Side-chain substitutions in a nanobody against an HMA domain-containing protein

The target was an HMA domain-containing protein from Bacteroidota: MKVLGMILSMLMITGLSYAQSTQEAEIKTSAECGSCKERLEGKLNYVGGIRFAELDVESKMLTVKFSPKKISLEEIRTIISELGYDADDVKANPEAVEKLPSCCKPGGMEK

The starting nanobody, numbered sequentially along its chain, was: DVQLQASGGGSVQAGGSLRLSCVASQNLDAFWLLGWYRQVPGSQRERVALIIRDLLFYAGSVEGRFTISRDNAKNSIYLQMNNLKPEDSAVYYCRAKRTRDYWGQGTQVTVSS

A model of the two together, with the target as the first chain:
């Protein structure tokens, strides 16, 4: 009796907890242009645990909504770095920066 | 404490192939980043190939020629290196990251023309 009731309660609580277990964060990036926005959003929005990622090109701020049980903010920053962009205090991988289109590099809008 | 043991390096002629192996002392599912880096003396260690969750990252100079993979049953990370070039000569280091970074001791790859 109690075990069955606890299982049903756990299922209901788990469902509610899953819906409430997302977080939103802003990550300062080096991304400066619409091509950067499309590239970052296109990669991040299909990573498991990320609900959405949206870059504001003017501020260079990336808003991410994610499930911390599935993916951490450190992992998200590392993915951004390996894509060739700074992510808060995590510097972009230099080799990845060299592969970016000129407009996607830091200061690249100067072209 | 996590230990990584890299092996499989050696000398080959250009156009040849090598397979690097890295055995971890713990199950690979404990790590969210697995990879291979390389270093030539006097230079910074550079990314060759990474697995981060389901994403793969390759250096442009090796894309299409190198393949990173993992075998969870053997706690092993592999780098298959095909069509090797003299500029691929370096010490190759495996990496695994959870909270801390762990690095293998390195394995030398030498490609002669």
């Amino acid at each position: 009796m109690k075990v069955l009731g606890m299982i049903l309660s756990m299922l209901m609580i788990t469902g509610l907890s899953y819906a409430q277990s997302t977080q939103e964060a802003e990550i300062k990036t080096s991304a400066e242009c619409g091509s950067c926005k499309e590239r970052l959003e296109g990669k991040l929005n299909y990573v498991g645990g990320i609900r959405f990622a949206e870059l504001d090109v003017e501020s260079k701020m990336l808003t991410v909504k994610f499930s911390p049980k599935k993916i951490s903010l450190e992992e998200i920053r590392t993915i951004i770095s390996e894509l060739g962009y700074d992510a808060d205090d995590v510097k972009a991988n230099p080799e990845a920066v060299e592969k970016l289109p000129s407009c996607c590099k830091p200061g690249g809008m100067e072209k | 404490d996590v230990q990584l043991q890299a092996s499989g390096g050696g000398s080959v002629q250009a156009g040849g192939s090598l397979r690097l192996s890295c055995v971890a002392s713990q199950n690979l599912d404990a790590f969210w980043l697995l990879g291979w880096y390389r270093q030539v003396p006097g230079s910074q260690r550079e990314r060759v190939a990474l697995i981060i969750r389901d994403l793969l990252f390759y250096a442009g100079s090796v894309e299409g020629r190198f393949t990173i993979s993992r075998d969870n049953a053997k706690n092993s990370i592999y780098l298959q290196m095909n069509n090797l070039k003299p500029e691929d000569s370096a010490v190759y280091y495996c990496r695994a990251k959870r909270t801390r970074d762990y690095w293998g001791q390195g394995t030398q790859v030498t490609v002669s023309s």

All structures and binding outcomes described here were computed, not measured.

In the first step, the binder was modified through Trp32→Arg and Phe57→Leu, and its predicted affinity fell sharply. In the parent, the best design so far, Trp32 in CDR1 lay against the target's Glu74, Glu75 and Thr78, while Phe57 in CDR2 covered target Glu82 and Leu83. The variant could not be placed reliably, suggesting that at least one aromatic side chain supplied packing that its replacement could not.

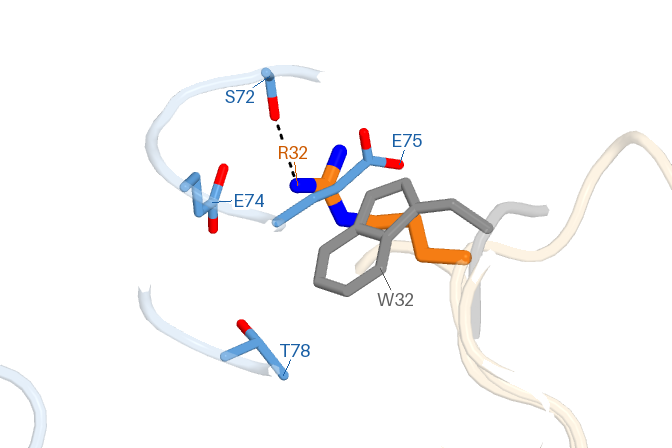
Trp32→Arg is shown with the old side chain in gray, the new one in orange, and target Glu74, Glu75 and Thr78 in blue. Here and below, any dashes link polar atoms that lie close in one sampled model; the text counts only contacts that most of the models share.

For the binder carrying Leu55→Trp and Ala59→Lys in CDR2, predicted association was strongly disfavored relative to the parent. Leu55 had nestled against target Val47 and Ile79, whereas Ala59 only grazed target Glu95. No dependable pose emerged. Tryptophan may have been too bulky for that hydrophobic patch.

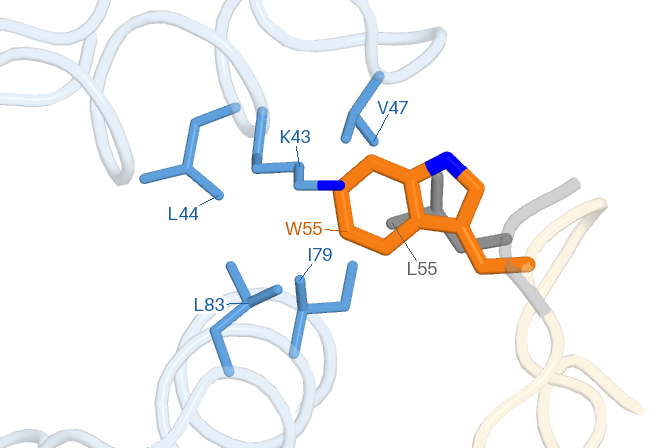
Leu55→Trp is shown with target Val47, Ile79 and Leu83.

With Ala59→Arg and Lys97→Arg in place, the binder outperformed the parent in the prediction. Arg59 rested against target Glu95, which alanine had scarcely reached, and Arg97 in CDR3 kept the salt bridge that lysine had made to target Glu74. A longer, positive side chain beside an acidic one plausibly helped, although neither substitution was tested alone. Both were carried forward.

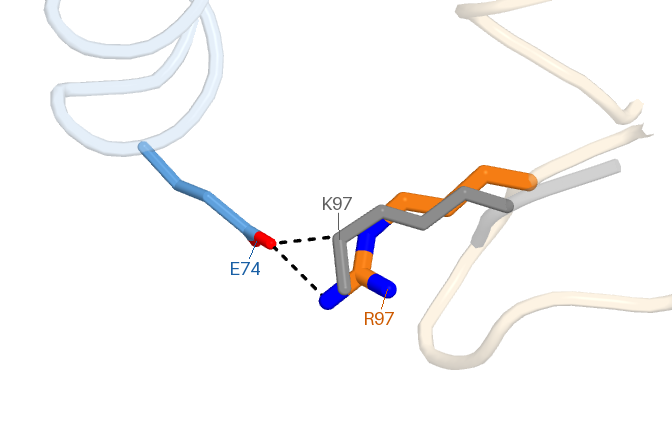
Lys97→Arg is shown with target Glu74.

Leu33→Lys and Arg97→His came next, and computed affinity dropped steeply. Leu33 in CDR1 had only brushed target Thr78, while Arg97 had paired with target Glu74. The variant had no convincing placement. Histidine, shorter and mostly uncharged at neutral pH, was probably a poor partner for that glutamate.

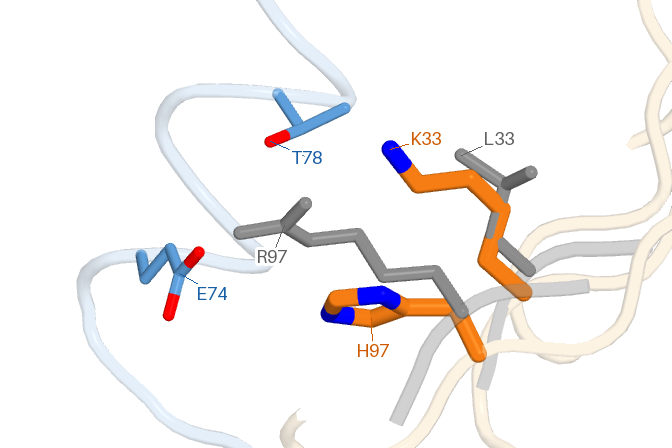
Arg97→His and Leu33→Lys are shown with target Glu74 and Thr78.

For the variant with Trp32→Lys and Leu50→Arg, modelled association was far less favorable than the parent's. The substitutions removed the indole lying on target Glu74, Glu75 and Thr78 and the CDR2 leucine touching target Glu82, and left no reliable pose. Glutamate offers methylene groups for packing as well as a charge, which may explain why positive residues were not automatically an improvement.

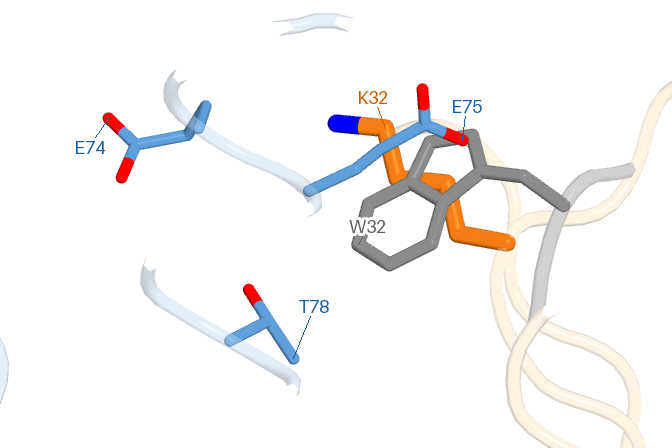
Trp32→Lys is shown with target Glu74, Glu75 and Thr78.

With Arg53→Tyr and Asp54→Ile in CDR2, the binder was predicted to outperform the parent. Arg53 had formed a salt bridge to target Glu75 and a hydrogen bond to the backbone of target Lys70. Tyrosine kept the backbone bond, hydrogen-bonded to Glu75, and packed against the target's Val47, Ile71 and Glu75. Ile54 reached target Tyr46, where aspartate had made no lasting contact. The added nonpolar packing apparently outweighed the loss of the salt bridge and of the contact between binder Trp32 and target Glu74. This variant became the parent.

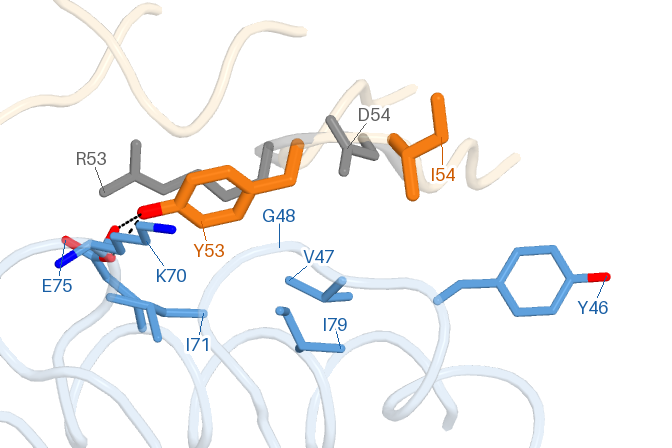
Arg53→Tyr and Asp54→Ile are shown with target Tyr46, Val47, Lys70, Ile71 and Glu75.

The next step introduced Trp32→Arg and Ile52→Phe, and predicted affinity fell a long way. Trp32 had been resting on target Glu75 and Thr78, and Ile52 in CDR2 on target Ile79. No trustworthy complex resulted. Losing the indole was again a likely cause, though phenylalanine may also have crowded the target helix.

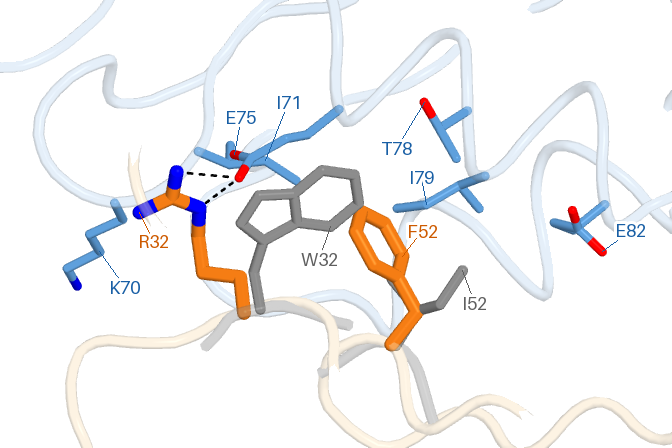
Trp32→Arg and Ile52→Phe are shown with target Glu75, Thr78 and Ile79.

For the binder carrying Tyr53→Phe and Arg59→His, computed association was heavily disfavored. Phe53 retained the ring's packing and added target Ile79, but without a hydroxyl it lost the hydrogen bonds to target Lys70 and Glu75. His59 still touched target Glu95, yet that glutamate lost its salt bridge to binder Arg47 and its hydrogen bond to the backbone of binder Gly60, and now lay near the like charge of binder Glu46. Polar losses at either site could have accounted for the decline.

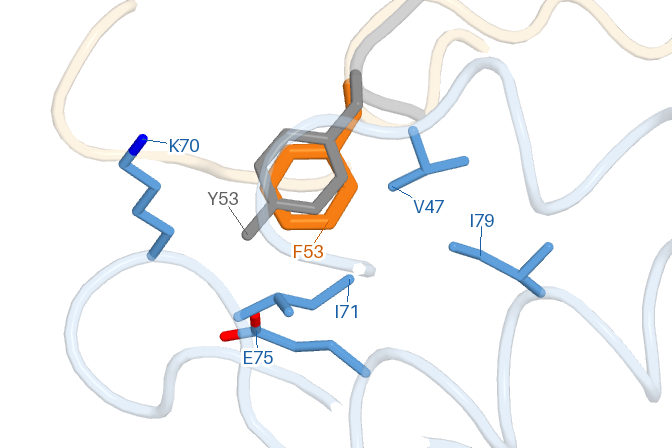
Tyr53→Phe is shown with target Val47, Lys70, Ile71, Glu75 and Ile79.

With Trp32→Thr and Arg59→Ile in place, the binder greatly underperformed the parent in the prediction, and its position on the target was uncertain. Threonine was probably too small to replace the indole across target Glu75 and Thr78, and isoleucine offered no positive charge to target Glu95.

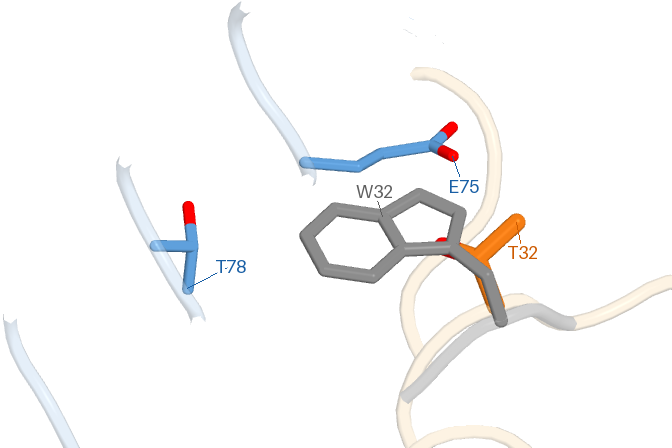
Trp32→Thr is shown on the parent's pose with target Glu75 and Thr78.

The binder was then modified through Tyr53→Leu and Ile54→Leu, and its expected affinity declined sharply. Leu53 touched only target Ile71 and made none of tyrosine's hydrogen bonds. Leu54 lost the contact with target Tyr46, hinting that shape mattered as well as hydrophobicity. Binder Trp32 regained target Glu74, but target Glu95 again parted from binder Arg47 and Gly60 and sat near binder Glu46, so the effects extended beyond the substituted residues.

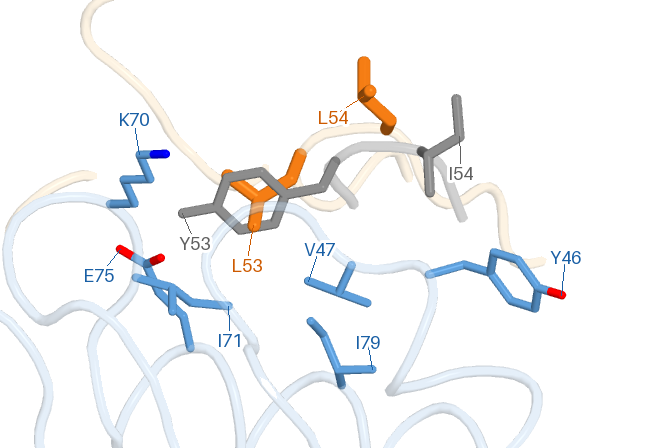
Tyr53→Leu and Ile54→Leu are shown with target Tyr46, Ile71 and Glu75.

For the variant bearing Ile54→Thr and Leu55→His, predicted association was much weaker than the parent's. Thr54 no longer held target Tyr46, and His55 left the leucine's site on target Val47 and Ile79 to lie against target Thr78 and Glu82, hydrogen-bonding to the latter. The nanobody shifted: its Trp32 gained target Ile79, but its Arg47 lost both the salt bridge and the backbone hydrogen bond to target Glu82, and its Tyr53 let go of the target's Lys70 backbone. The new contacts seemingly could not repay those losses.

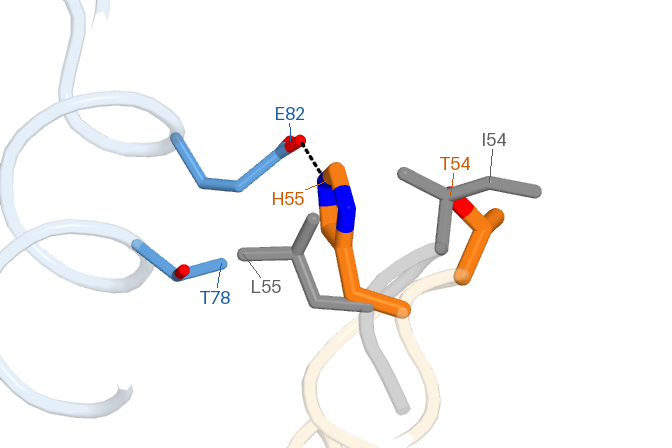
Leu55→His and Ile54→Thr are shown with target Thr78 and Glu82, with the parent laid onto the variant's pose.

With Leu55→Ala and Arg59→Gly, the binder was predicted to fall far short of the parent, and no clear binding mode was found. Both substitutions cut away side chains that had reached the target, leucine at its Val47 and Ile79 and arginine at its Glu95. Glycine may also have loosened the binder's backbone.

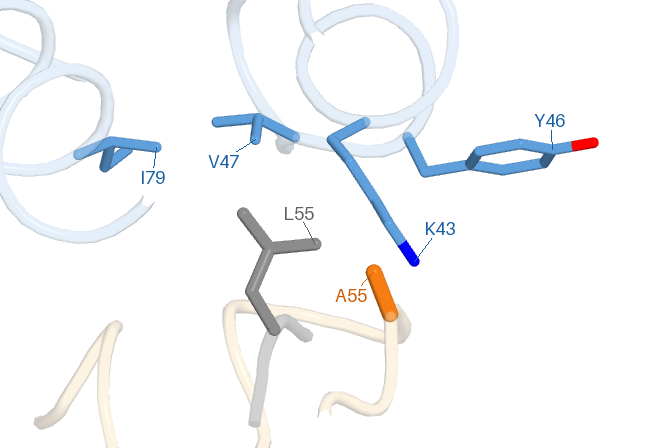
Leu55→Ala is shown with target Tyr46, Val47 and Ile79.

Another step brought in Leu50→Lys and Tyr53→Gln, and modelled affinity dropped heavily, with no dependable pose. Lysine put a charge where leucine had packed against target Glu82. Glutamine could in principle still form hydrogen bonds, but lacked the ring that had covered target Val47 and Ile71. Either change could have been responsible.

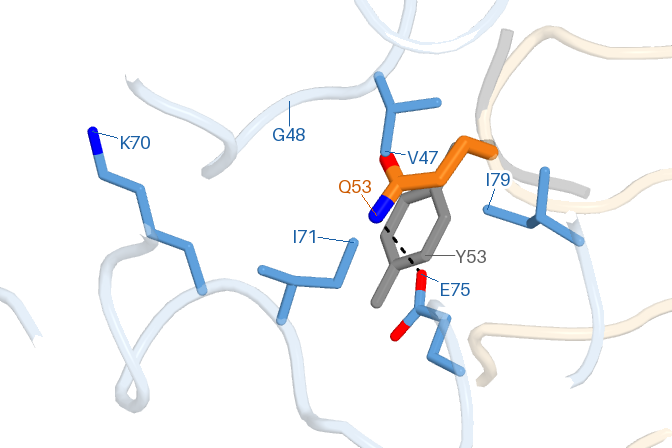
Tyr53→Gln is shown with target Val47, Lys70, Ile71 and Glu75.

For the binder carrying Leu50→Trp and Phe57→Val, association was predicted to be strongly disfavored. Both original residues had leaned on target Glu82, and Phe57 also on target Leu83. The variant could not be positioned with confidence, so enlarging one side chain while shrinking the other probably failed to preserve their joint fit.

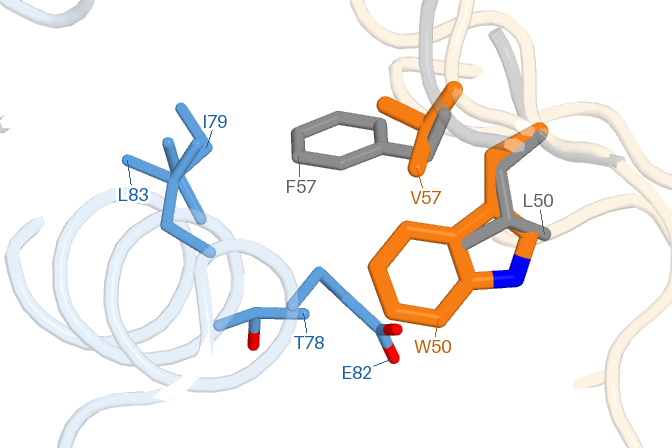
Phe57→Val and Leu50→Trp are shown on the parent's pose with target Glu82 and Leu83.

With Ala30→Lys and Tyr53→His in place, the binder surpassed the parent in predicted binding. Position 30 in CDR1 made no persistent target contact before or after. His53 kept a ring against target Val47 and Ile71 and a hydrogen bond to target Glu75, but gave up the packing on Glu75 and the bond to target Lys70. Binder Trp32 recovered target Glu74. These contacts did not clearly explain the gain, and a longer-range attraction between lysine and the target's acidic helix may have contributed. Both substitutions were kept.

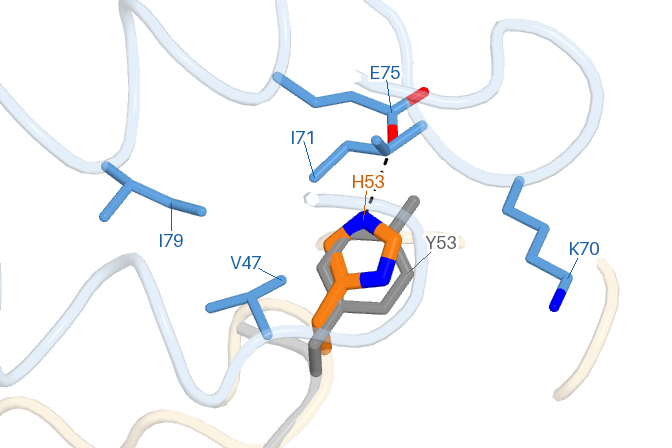
Tyr53→His is shown with target Val47, Lys70, Ile71 and Glu75.

The new parent was modified through Leu55→Tyr and Phe57→Met, and computed affinity fell steeply. A larger, more polar residue replaced the leucine on target Val47 and Ile79, and a flexible chain replaced the ring on target Glu82 and Leu83. No reliable pose was obtained, perhaps because one or both fitted poorly.

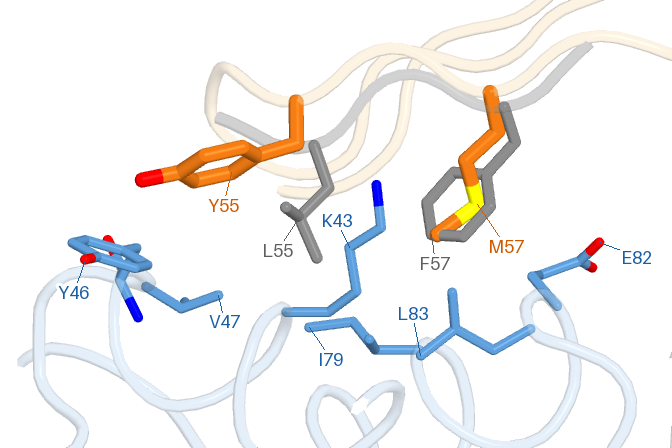
Leu55→Tyr and Phe57→Met are shown on the parent's pose with target Val47, Ile79, Glu82 and Leu83.

The best design carried Ala30→Lys, Arg53→His, Asp54→Ile, Ala59→Arg and Lys97→Arg. It had a confidently modelled interface and was predicted to bind far better than the starting nanobody. Its sequence was: DVQLQASGGGSVQAGGSLRLSCVASQNLDKFWLLGWYRQVPGSQRERVALIIHILLFYRGSVEGRFTISRDNAKNSIYLQMNNLKPEDSAVYYCRARRTRDYWGQGTQVTVSS

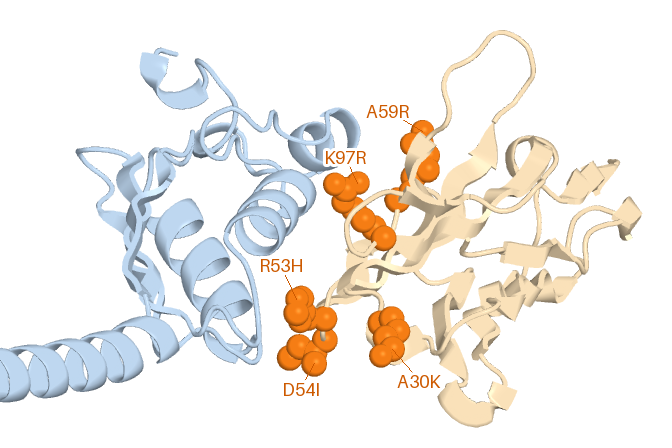
The final complex is shown with the target in pale blue, the binder in pale orange, and side chains that differ from the start as orange spheres.

Overall, the predictions favored a largely nonpolar CDR2 surface: binder Ile54 on target Tyr46 and Val47, binder Leu55 on target Val47 and Ile79, and binder Leu50, Ile52 and Phe57 along the target helix bearing Ile79, Glu82 and Leu83. At binder position 53 they preferred a ring that could also hydrogen-bond to target Glu75, histidine or tyrosine, and at position 32 a tryptophan spanning target Glu74, Glu75 and Thr78. Around this core they favored complementary charges, with binder Arg97 at target Glu74, binder Arg59 at target Glu95, and the framework's Arg47 bridging target Glu82 and Glu95. Binder Glu63 paired with target Lys99, and the backbones of binder Tyr58 and Gly60 hydrogen-bonded to target Lys99 and Glu95, respectively.

The predictions disfavored designs that traded binder Trp32 or Leu50 for a positive charge, changed the size or polarity of Leu55, removed the ring of Phe57, or swapped the polar ring at position 53 for a side chain with only one of those features. Because substitutions came in pairs, each of these preferences remained an inference.